How does a protein grip a surface that is both oily and positively charged? Our target, a bacterial type-4 uracil-DNA glycosylase, presents helices on which hydrophobic side chains lie among lysines and arginines. A binder must cover the former while accommodating the latter.

The target sequence is: MASEDLSAHLEFFGELGVAGVRLEPDWRDRPAAEPPPSAAPAPAPPPQDLPPPAETLEAIRADLGNCTRCKLHGLGRRQIVFGVGNPDARLMFVGEAPGADEDLQGEPFVGRAGQLLTKIIEAIGLRRQDVYIANVIKCRPPNNRNPESDEVEQCERFLFRQIDTIRPTVIVALGKFAAQSLLRTTDPITRLRGREFRYRDAILMPTYHPAYLLRTPSAKREVWGDMKRVREILKGE

The starting design, an 81-residue minibinder, is: QSLADRLLAAAESLGLPDLAFDVRFFKAFFQSSGQERRADDDDDDDAADDDDDDEEESEEELEELRREMERELLEQLRRAQ

Predicted structure:
Amino acid sequence: MASEDLSAHLEFFGELGVAGVRLEPDWRDRPAAEPPPSAAPAPAPPPQDLPPPAETLEAIRADLGNCTRCKLHGLGRRQIVFGVGNPDARLMFVGEAPGADEDLQGEPFVGRAGQLLTKIIEAIGLRRQDVYIANVIKCRPPNNRNPESDEVEQCERFLFRQIDTIRPTVIVALGKFAAQSLLRTTDPITRLRGREFRYRDAILMPTYHPAYLLRTPSAKREVWGDMKRVREILKGE
Amino acid sequence: QSLADRLLAAAESLGLPDLAFDVRFFKAFFQSSGQERRADDDDDDDAADDDDDDEEESEEELEELRREMERELLEQLRRAQ
Repeated sequence: MASEDLSAHLEFFGELGVAGVRLEPDWRDRPAAEPPPSAAPAPAPPPQDLPPPAETLEAIRADLGNCTRCKLHGLGRRQIVFGVGNPDARLMFVGEAPGADEDLQGEPFVGRAGQLLTKIIEAIGLRRQDVYIANVIKCRPPNNRNPESDEVEQCERFLFRQIDTIRPTVIVALGKFAAQSLLRTTDPITRLRGREFRYRDAILMPTYHPAYLLRTPSAKREVWGDMKRVREILKGE
Repeated sequence: QSLADRLLAAAESLGLPDLAFDVRFFKAFFQSSGQERRADDDDDDDAADDDDDDEEESEEELEELRREMERELLEQLRRAQ
């Protein structure tokens, strides 16, 4: 059995090995040629301009302040890790919480898992400054423990406001906590990843967290497929 | 110059953006990933620890995966020519 029957990644891209993008029956990924159905003539809104954006990222950060809303503020954080990147990004990554390096530097995803995320962004053809990166939790939990439900409940509202301000086309939820928060579900990440959901007007793609990839190399194949789909969605825009 | 570097150059020269993407992802996952298994990375990001799979994978399994994906990239290049 010298078969190269690899995971769903290989089956998904097995036909690409034949002739790249020359497979004519690949209609599953061609809806980008369809104009939005909104070509129907909706009446124009009144002469009033659209309402201004509700908030700016700066206003959200100011409201967060030196936050004391959940117990994490008193449990050893060095600083709040709000988020970083393009406030008009088409692609937003959402992780779980700051680790030690993030807490020290004040930016999300700058440790080893963050370096892997940066390489993933570059593989898509983007730079870190072209996207927006944030976590559900903005304060480092002690000893990098998992966030607790009351901490998430107090903090996740700022994530939702960040998304509403940025209005990305695609959100990648990195790991269980980001996916479950945005989808309001208790399903495990293994059942969510790779499926396209909606969050407001964005496509939400759950996938494994980069920290999980550092210890579980076989998951790399699945994340590869998830991110290939993300790239296809962005190209359609 | 690694094989992945040569594959990327070939994909770009031949105008094969999907292959170039796959090669960049291969490089992101495998050219630095042999060092990702160091035991002393204890204060990195703390996400994904609640995922249900704590399965330990050997360096041999990682290398086998790398070879399989490398062969796929080479086959894609061969078929595009």

The binder's second helix lays F21, F25, F26 and F29 against a target patch that includes I120, A123, W224 and M227. A long acidic loop follows, then a third helix that reaches the target near P217 and R221. All structures and effects here are computed, not measured. Each trial alters the reference, meaning the best design so far, and substitutions always refer to the binder.

## Trial 1: D52G

Does D52G raise predicted binding? It doesn't; binding is flat. This loop aspartate has no steady partner, and glycine only grazes the target's T190 and Y212. We keep the starting design.

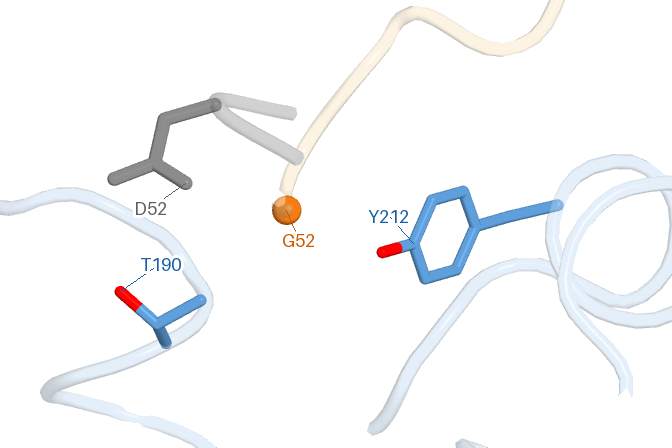
D52G near T190 and Y212, with the old side chain in gray, the new one in orange and target residues in blue. These views use one predicted model apiece and draw its polar contacts as dashes; the text goes by what most predictions agree on, which may be fewer bonds.

## Trial 2: F29L

What is the verdict on F29L: tighter, looser or the same? Tighter, by prediction. In the second helix, phenylalanine touches the target's L116, I120, L213, K220, V223 and W224. Leucine keeps only K220, including a backbone hydrogen bond, and W224. Elsewhere, binder D54 gains a salt bridge to target R215, and binder L65 meets target P217.

A smaller hydrophobic side chain may let the helix seat more comfortably, even though it touches less. F29L joins the reference.

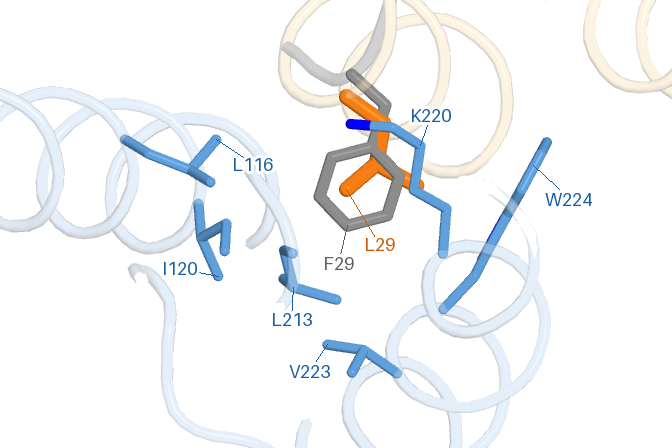
F29L among the target's L116, I120, L213, K220, V223 and W224.

## Trial 3: D49A

Is D49A a predicted gain, loss or wash? A wash. The loop aspartate only skims the target around K176 and H209, and alanine finds no lasting contact. The pose shifts and the new D54 and L65 contacts disappear, so those may matter little. The reference stands.

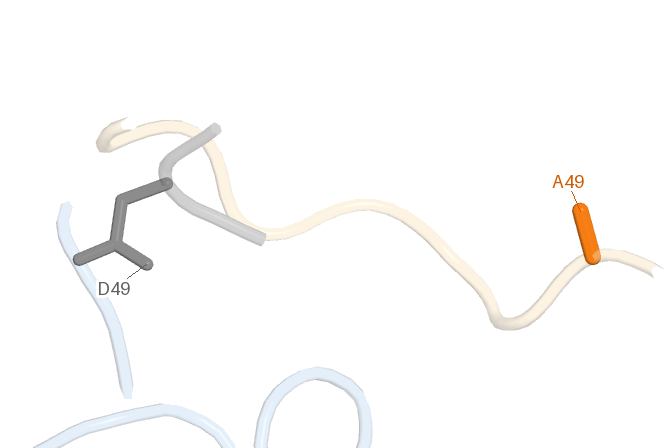
D49A, with the old binder laid onto the new pose and no target residue close enough to draw.

## Trial 4: D52G with leucine at 29

Would the binder be expected to bind better or worse after D52G now? Neither; it should be similar. Both aspartate and glycine lack a steady partner here. The pose moves and binder L65 leaves target P217, and we set the substitution aside.

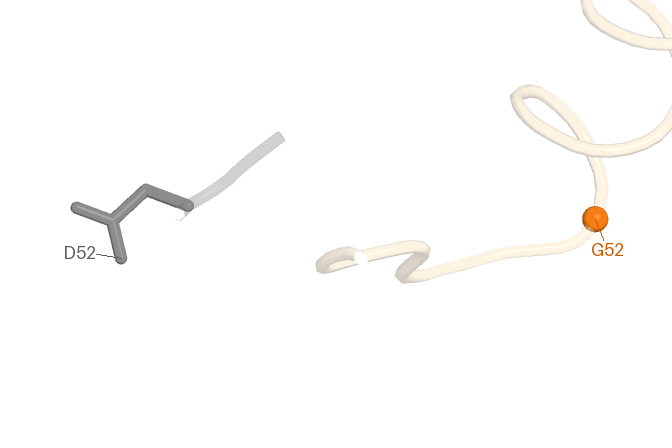
D52G, with the old binder overlaid on the new pose and no target residue within drawing range.

## Trial 5: L29W

Does L29W raise predicted binding? It doesn't; it lowers it sharply. Tryptophan regains the target's L116, I120, L213 and V223, which phenylalanine once touched. But binder F30 and L62 lose target K220, and the bridge from binder D54 to target R215 breaks.

Leucine thus leads both aromatic residues. The likely lesson is that room is limited, and a large ring makes its contacts at its neighbours' expense. L29 stays.

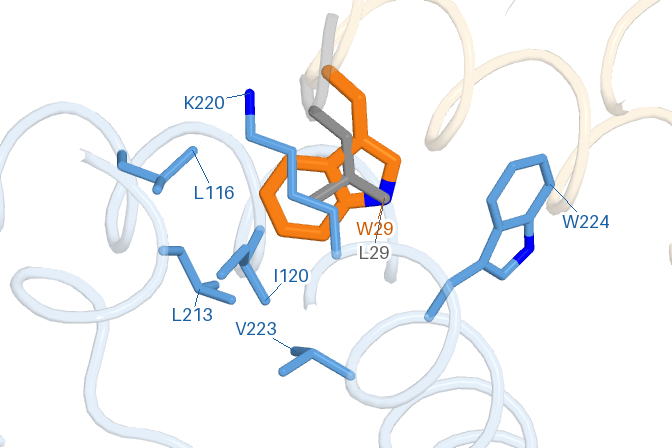
L29W among the target's L116, I120, L213, K220, V223 and W224.

## Trial 6: D18A

Is the modelled binding tighter, looser or the same with D18A? Looser. From the second helix, this aspartate forms salt bridges with the target's R231 and K235, and alanine has neither the charge nor the reach to replace them. Contacts also reshuffle at binder D45, D54 and L65, but the missing charge pairing is the simplest explanation. We retain D18.

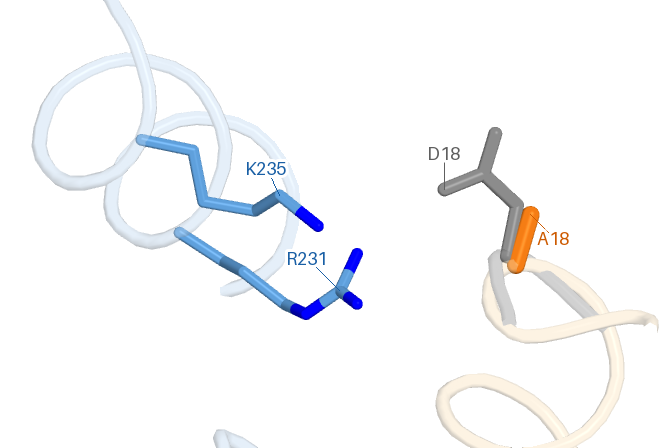
D18A beside the target's R231 and K235.

## Trial 7: A48S

Should we expect a gain, a loss or a wash from A48S? A wash. This loop alanine brushes the target around H209, Y212 and R215, while serine brushes only R215. Its hydroxyl finds no steady hydrogen bond, and the reference is unchanged.

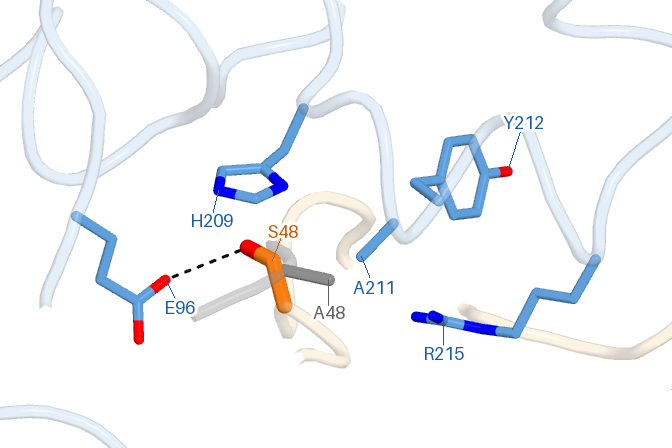
A48S near the target's E96, H209, A211, Y212 and R215.

## Trial 8: F25M

Would predicted binding be better or worse after F25M? Better. Methionine keeps this helix position against the target's I120, A123, W224 and M227, giving up V223. Binder F21 now reaches target M227, binder F30 reaches target W224, and binder D41 meets target R112, while the D54 and L65 contacts lapse.

Methionine is hydrophobic but flexible, so it plausibly follows the surface better than a rigid ring and lets its neighbours settle. F25M is carried forward with F29L.

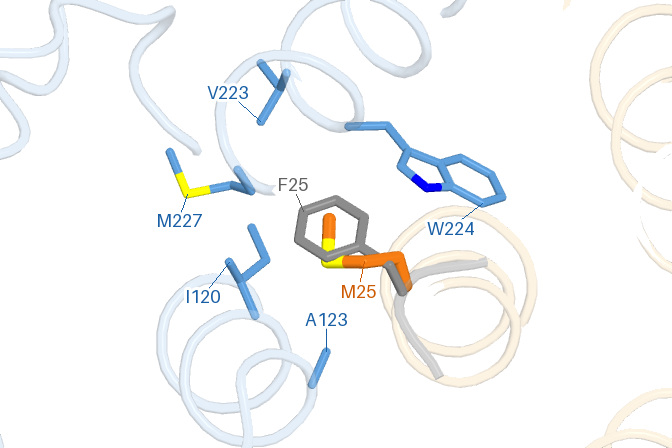
F25M against the target's I120, A123, V223, W224 and M227.

## Trial 9: D49A with methionine at 25

Does D49A raise predicted binding in this setting? It doesn't; binding is level. D49 now lies against the target's G175, K176 and I189 and hydrogen-bonds to the K176 backbone, but sits near the like-charged E96. In a shifted pose, alanine touches target F177 and makes a backbone hydrogen bond to E96, while binder D46 approaches target E102. One charge repulsion may simply replace another. We keep the reference.

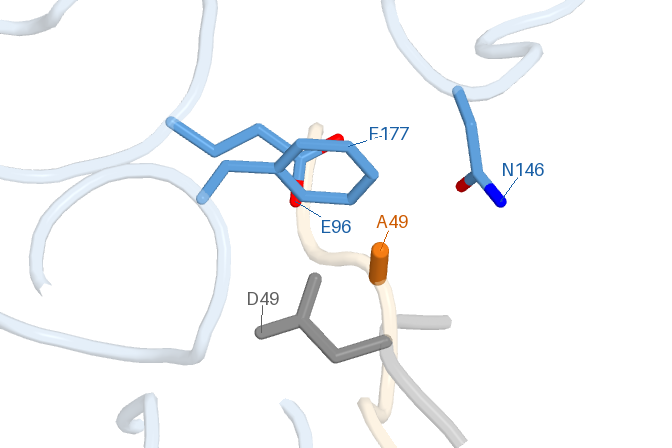
D49A near the target's E96, N146 and F177, with the old binder laid onto the new pose.

## Trial 10: A47G/D49N

What is the predicted verdict on A47G/D49N? The same binding. Binder A47 gives up target A211, position 49 loses all its steady partners, and the pose shifts. These loop contacts appear dispensable, and neither substitution is kept.

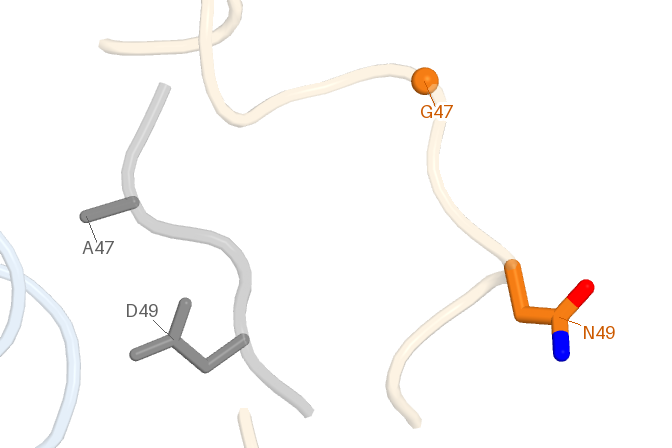
A47G/D49N, with the old binder overlaid on the new pose and no target residue near enough to show.

## Trial 11: D52Q

Does D52Q compute as a gain, a loss or a wash? A wash. Aspartate just grazes the target's Y212, and neutral glutamine holds on to nothing. As with glycine, the charge seems not to be missed. The reference stays.

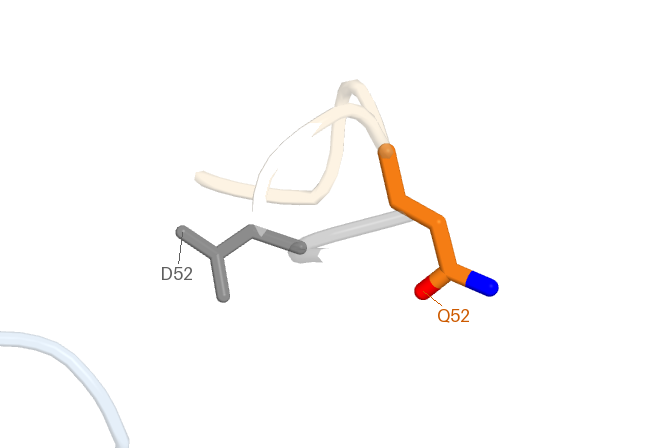
D52Q, with the old binder laid onto the new pose and no target residue close enough to draw.

## Trial 12: D49N

Would D49N alone make modelled binding better or worse? Neither. As the pose moves, asparagine trades the contacts around target K176 for a hydrogen bond to target R215. An exposed bond from a mobile loop probably offers little over one to water. We leave D49 in place.

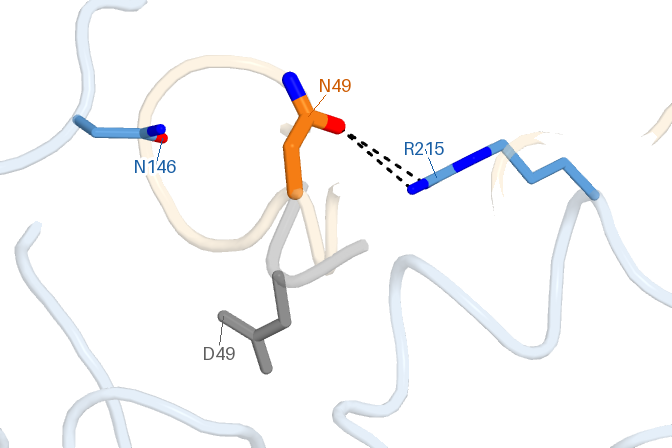
D49N near the target's N146 and R215, with the old binder overlaid on the new pose.

## Trial 13: F21W

Does F21W raise predicted binding? It doesn't; it lowers it. Phenylalanine nestles among the target's A123, I124, M227, K228 and R231. Tryptophan exchanges A123 for W224, and the pose shifts. Binder L29 gains target I120, but binder P17 loses its backbone hydrogen bond to target R231, and binder D41 leaves target R112. The larger ring seems to nudge this end of the helix out of place, so F21 remains.

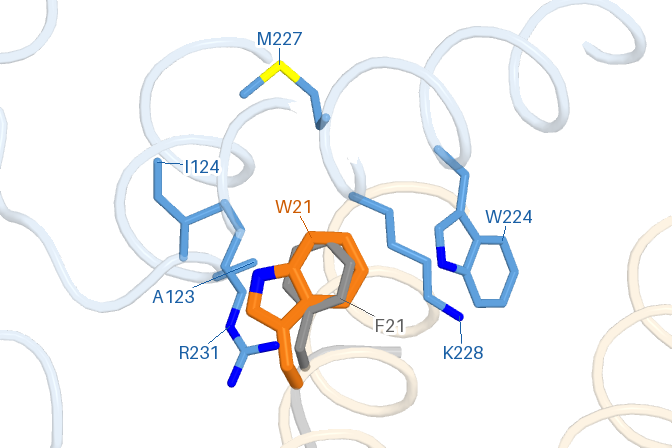
F21W among the target's A123, I124, W224, M227, K228 and R231, with the old binder laid onto the new pose.

## Trial 14: D43H/A47L

Is D43H/A47L predicted to be tighter, looser or the same? The same. The loop gives up a glancing contact from D43 to target N144 and the contact from A47 to target A211. Neither larger side chain finds a partner in the shifted pose, and we keep neither.

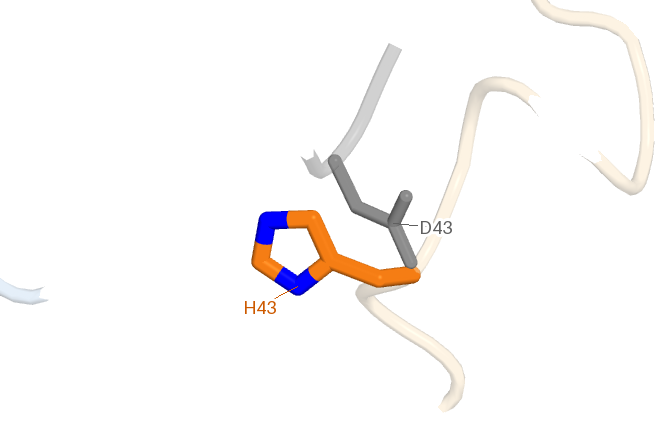
D43H, with the old binder overlaid on the new pose and no target residue within drawing range.

## Trial 15: D44S/E72S

Do we expect a gain, a loss or a wash from D44S/E72S? A wash. Loop position 44 moves from the fringe of target N144 onto target H209. In the third helix, E72S removes a salt bridge to target R221, which binder M69 also leaves, while binder Q35 gains a backbone hydrogen bond to target R112. Either that bridge matters little or the gains offset it. The reference holds.

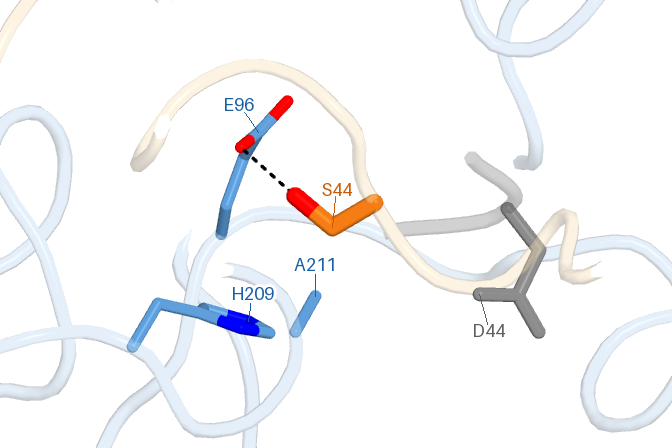
D44S near the target's E96, H209 and A211, with the old binder laid onto the new pose.

## Trial 16: F26V/M69A

Would the binder be expected to do better or worse after F26V/M69A? Better. These positions, in the second and third helices, both still touch the target's W224 with their smaller side chains, though position 69 lets go of R221. The pose shifts: binder L29 reaches target I120, and binder R24 hydrogen-bonds to the target's A123 backbone despite nearing the like-charged R231. Binder D41 loses target R112, and binder E68 loses its bridge to target R221.

Less bulk around W224 may let the helices settle more snugly, but we cannot credit either substitution alone. Both enter the reference.

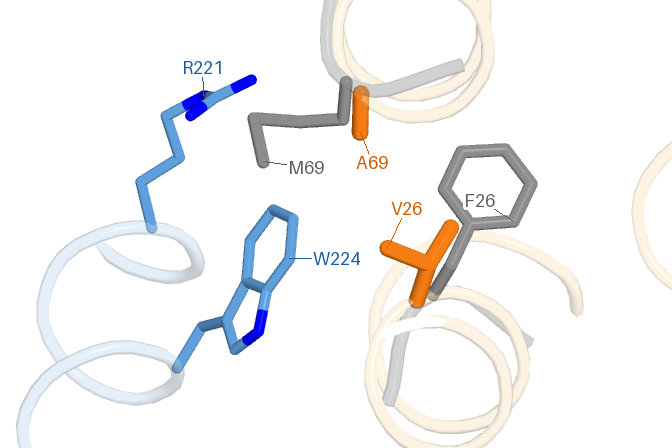
F26V/M69A beside the target's R221 and W224.

## Trial 17: D45L

Does D45L raise predicted binding? It doesn't; binding is flat. The loop aspartate has no stable contact, and leucine merely skims the target's Y212 and R215 in a shifted pose. Without a pocket, a hydrophobic group presumably has little to offer. It is not kept.

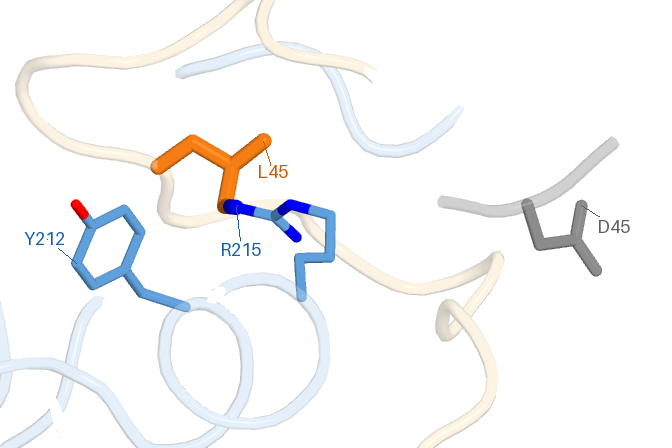
D45L near the target's Y212 and R215, with the old binder overlaid on the new pose.

## Trial 18: D18E/E57S

What is the computed verdict on D18E/E57S: tighter, looser or the same? The same. Glutamate preserves the salt bridges to the target's R231 and K235, though it approaches the like-charged E237. Loop position 57 lets go of target P217. The pose shifts, with binder P17 losing its hydrogen bond to target R231 and binder F21 losing target M227. Set beside D18A, this suggests that charge matters more than length at 18. The reference is unchanged.

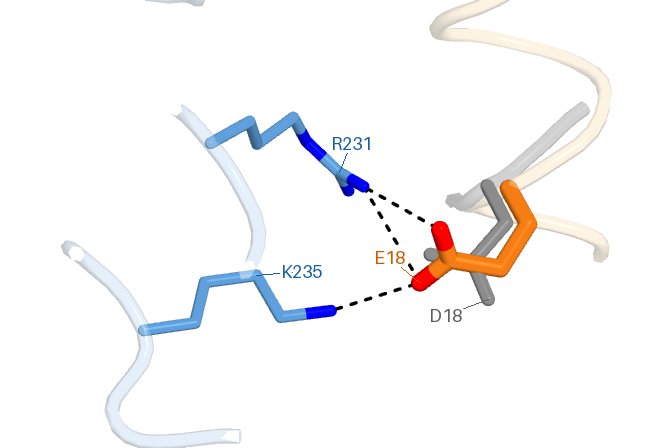
D18E beside the target's R231 and K235.

## What this target wants

The best design overall carries F25M/F26V/F29L/M69A. It is predicted to bind far better than the start, with a confidently modelled interface.

Its sequence is: QSLADRLLAAAESLGLPDLAFDVRMVKALFQSSGQERRADDDDDDDAADDDDDDEEESEEELEELRREAERELLEQLRRAQ

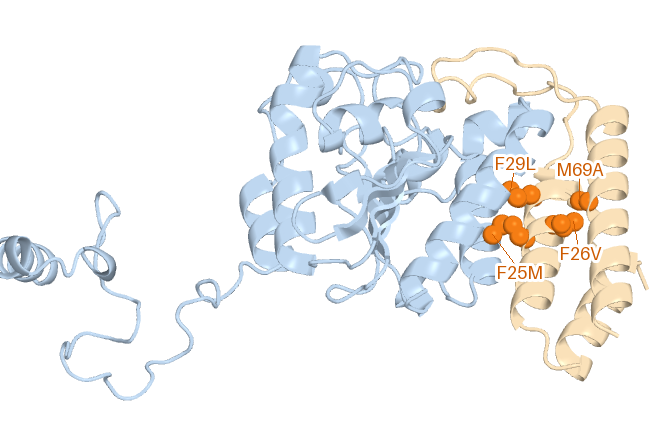
The final complex, with the target in pale blue, the binder in pale orange and the side chains changed from the start as orange spheres.

The predictions favor a second helix that covers the target's I120, A123, W224 and M227 with moderately sized hydrophobic residues: phenylalanine at binder position 21, methionine at 25 and leucine at 29. Around target W224, they favor valine at 26 and alanine at 69, tested only together. At 18, they favor an acid facing the target's R231 and K235.

Other contacts support the model without having been tested individually. Binder D22 pairs with target K228 and hydrogen-bonds to W224, binder F30 also rests on W224, and the third helix covers target P217 with L62 and L65.

The predictions argue against tryptophan at 21 or 29 and against removing the charge at 18. They offer no reward for the substitutions tried in the acidic loop, whose contacts come and go. What they favor is a helix that fits without crowding, with a negative charge at its edge.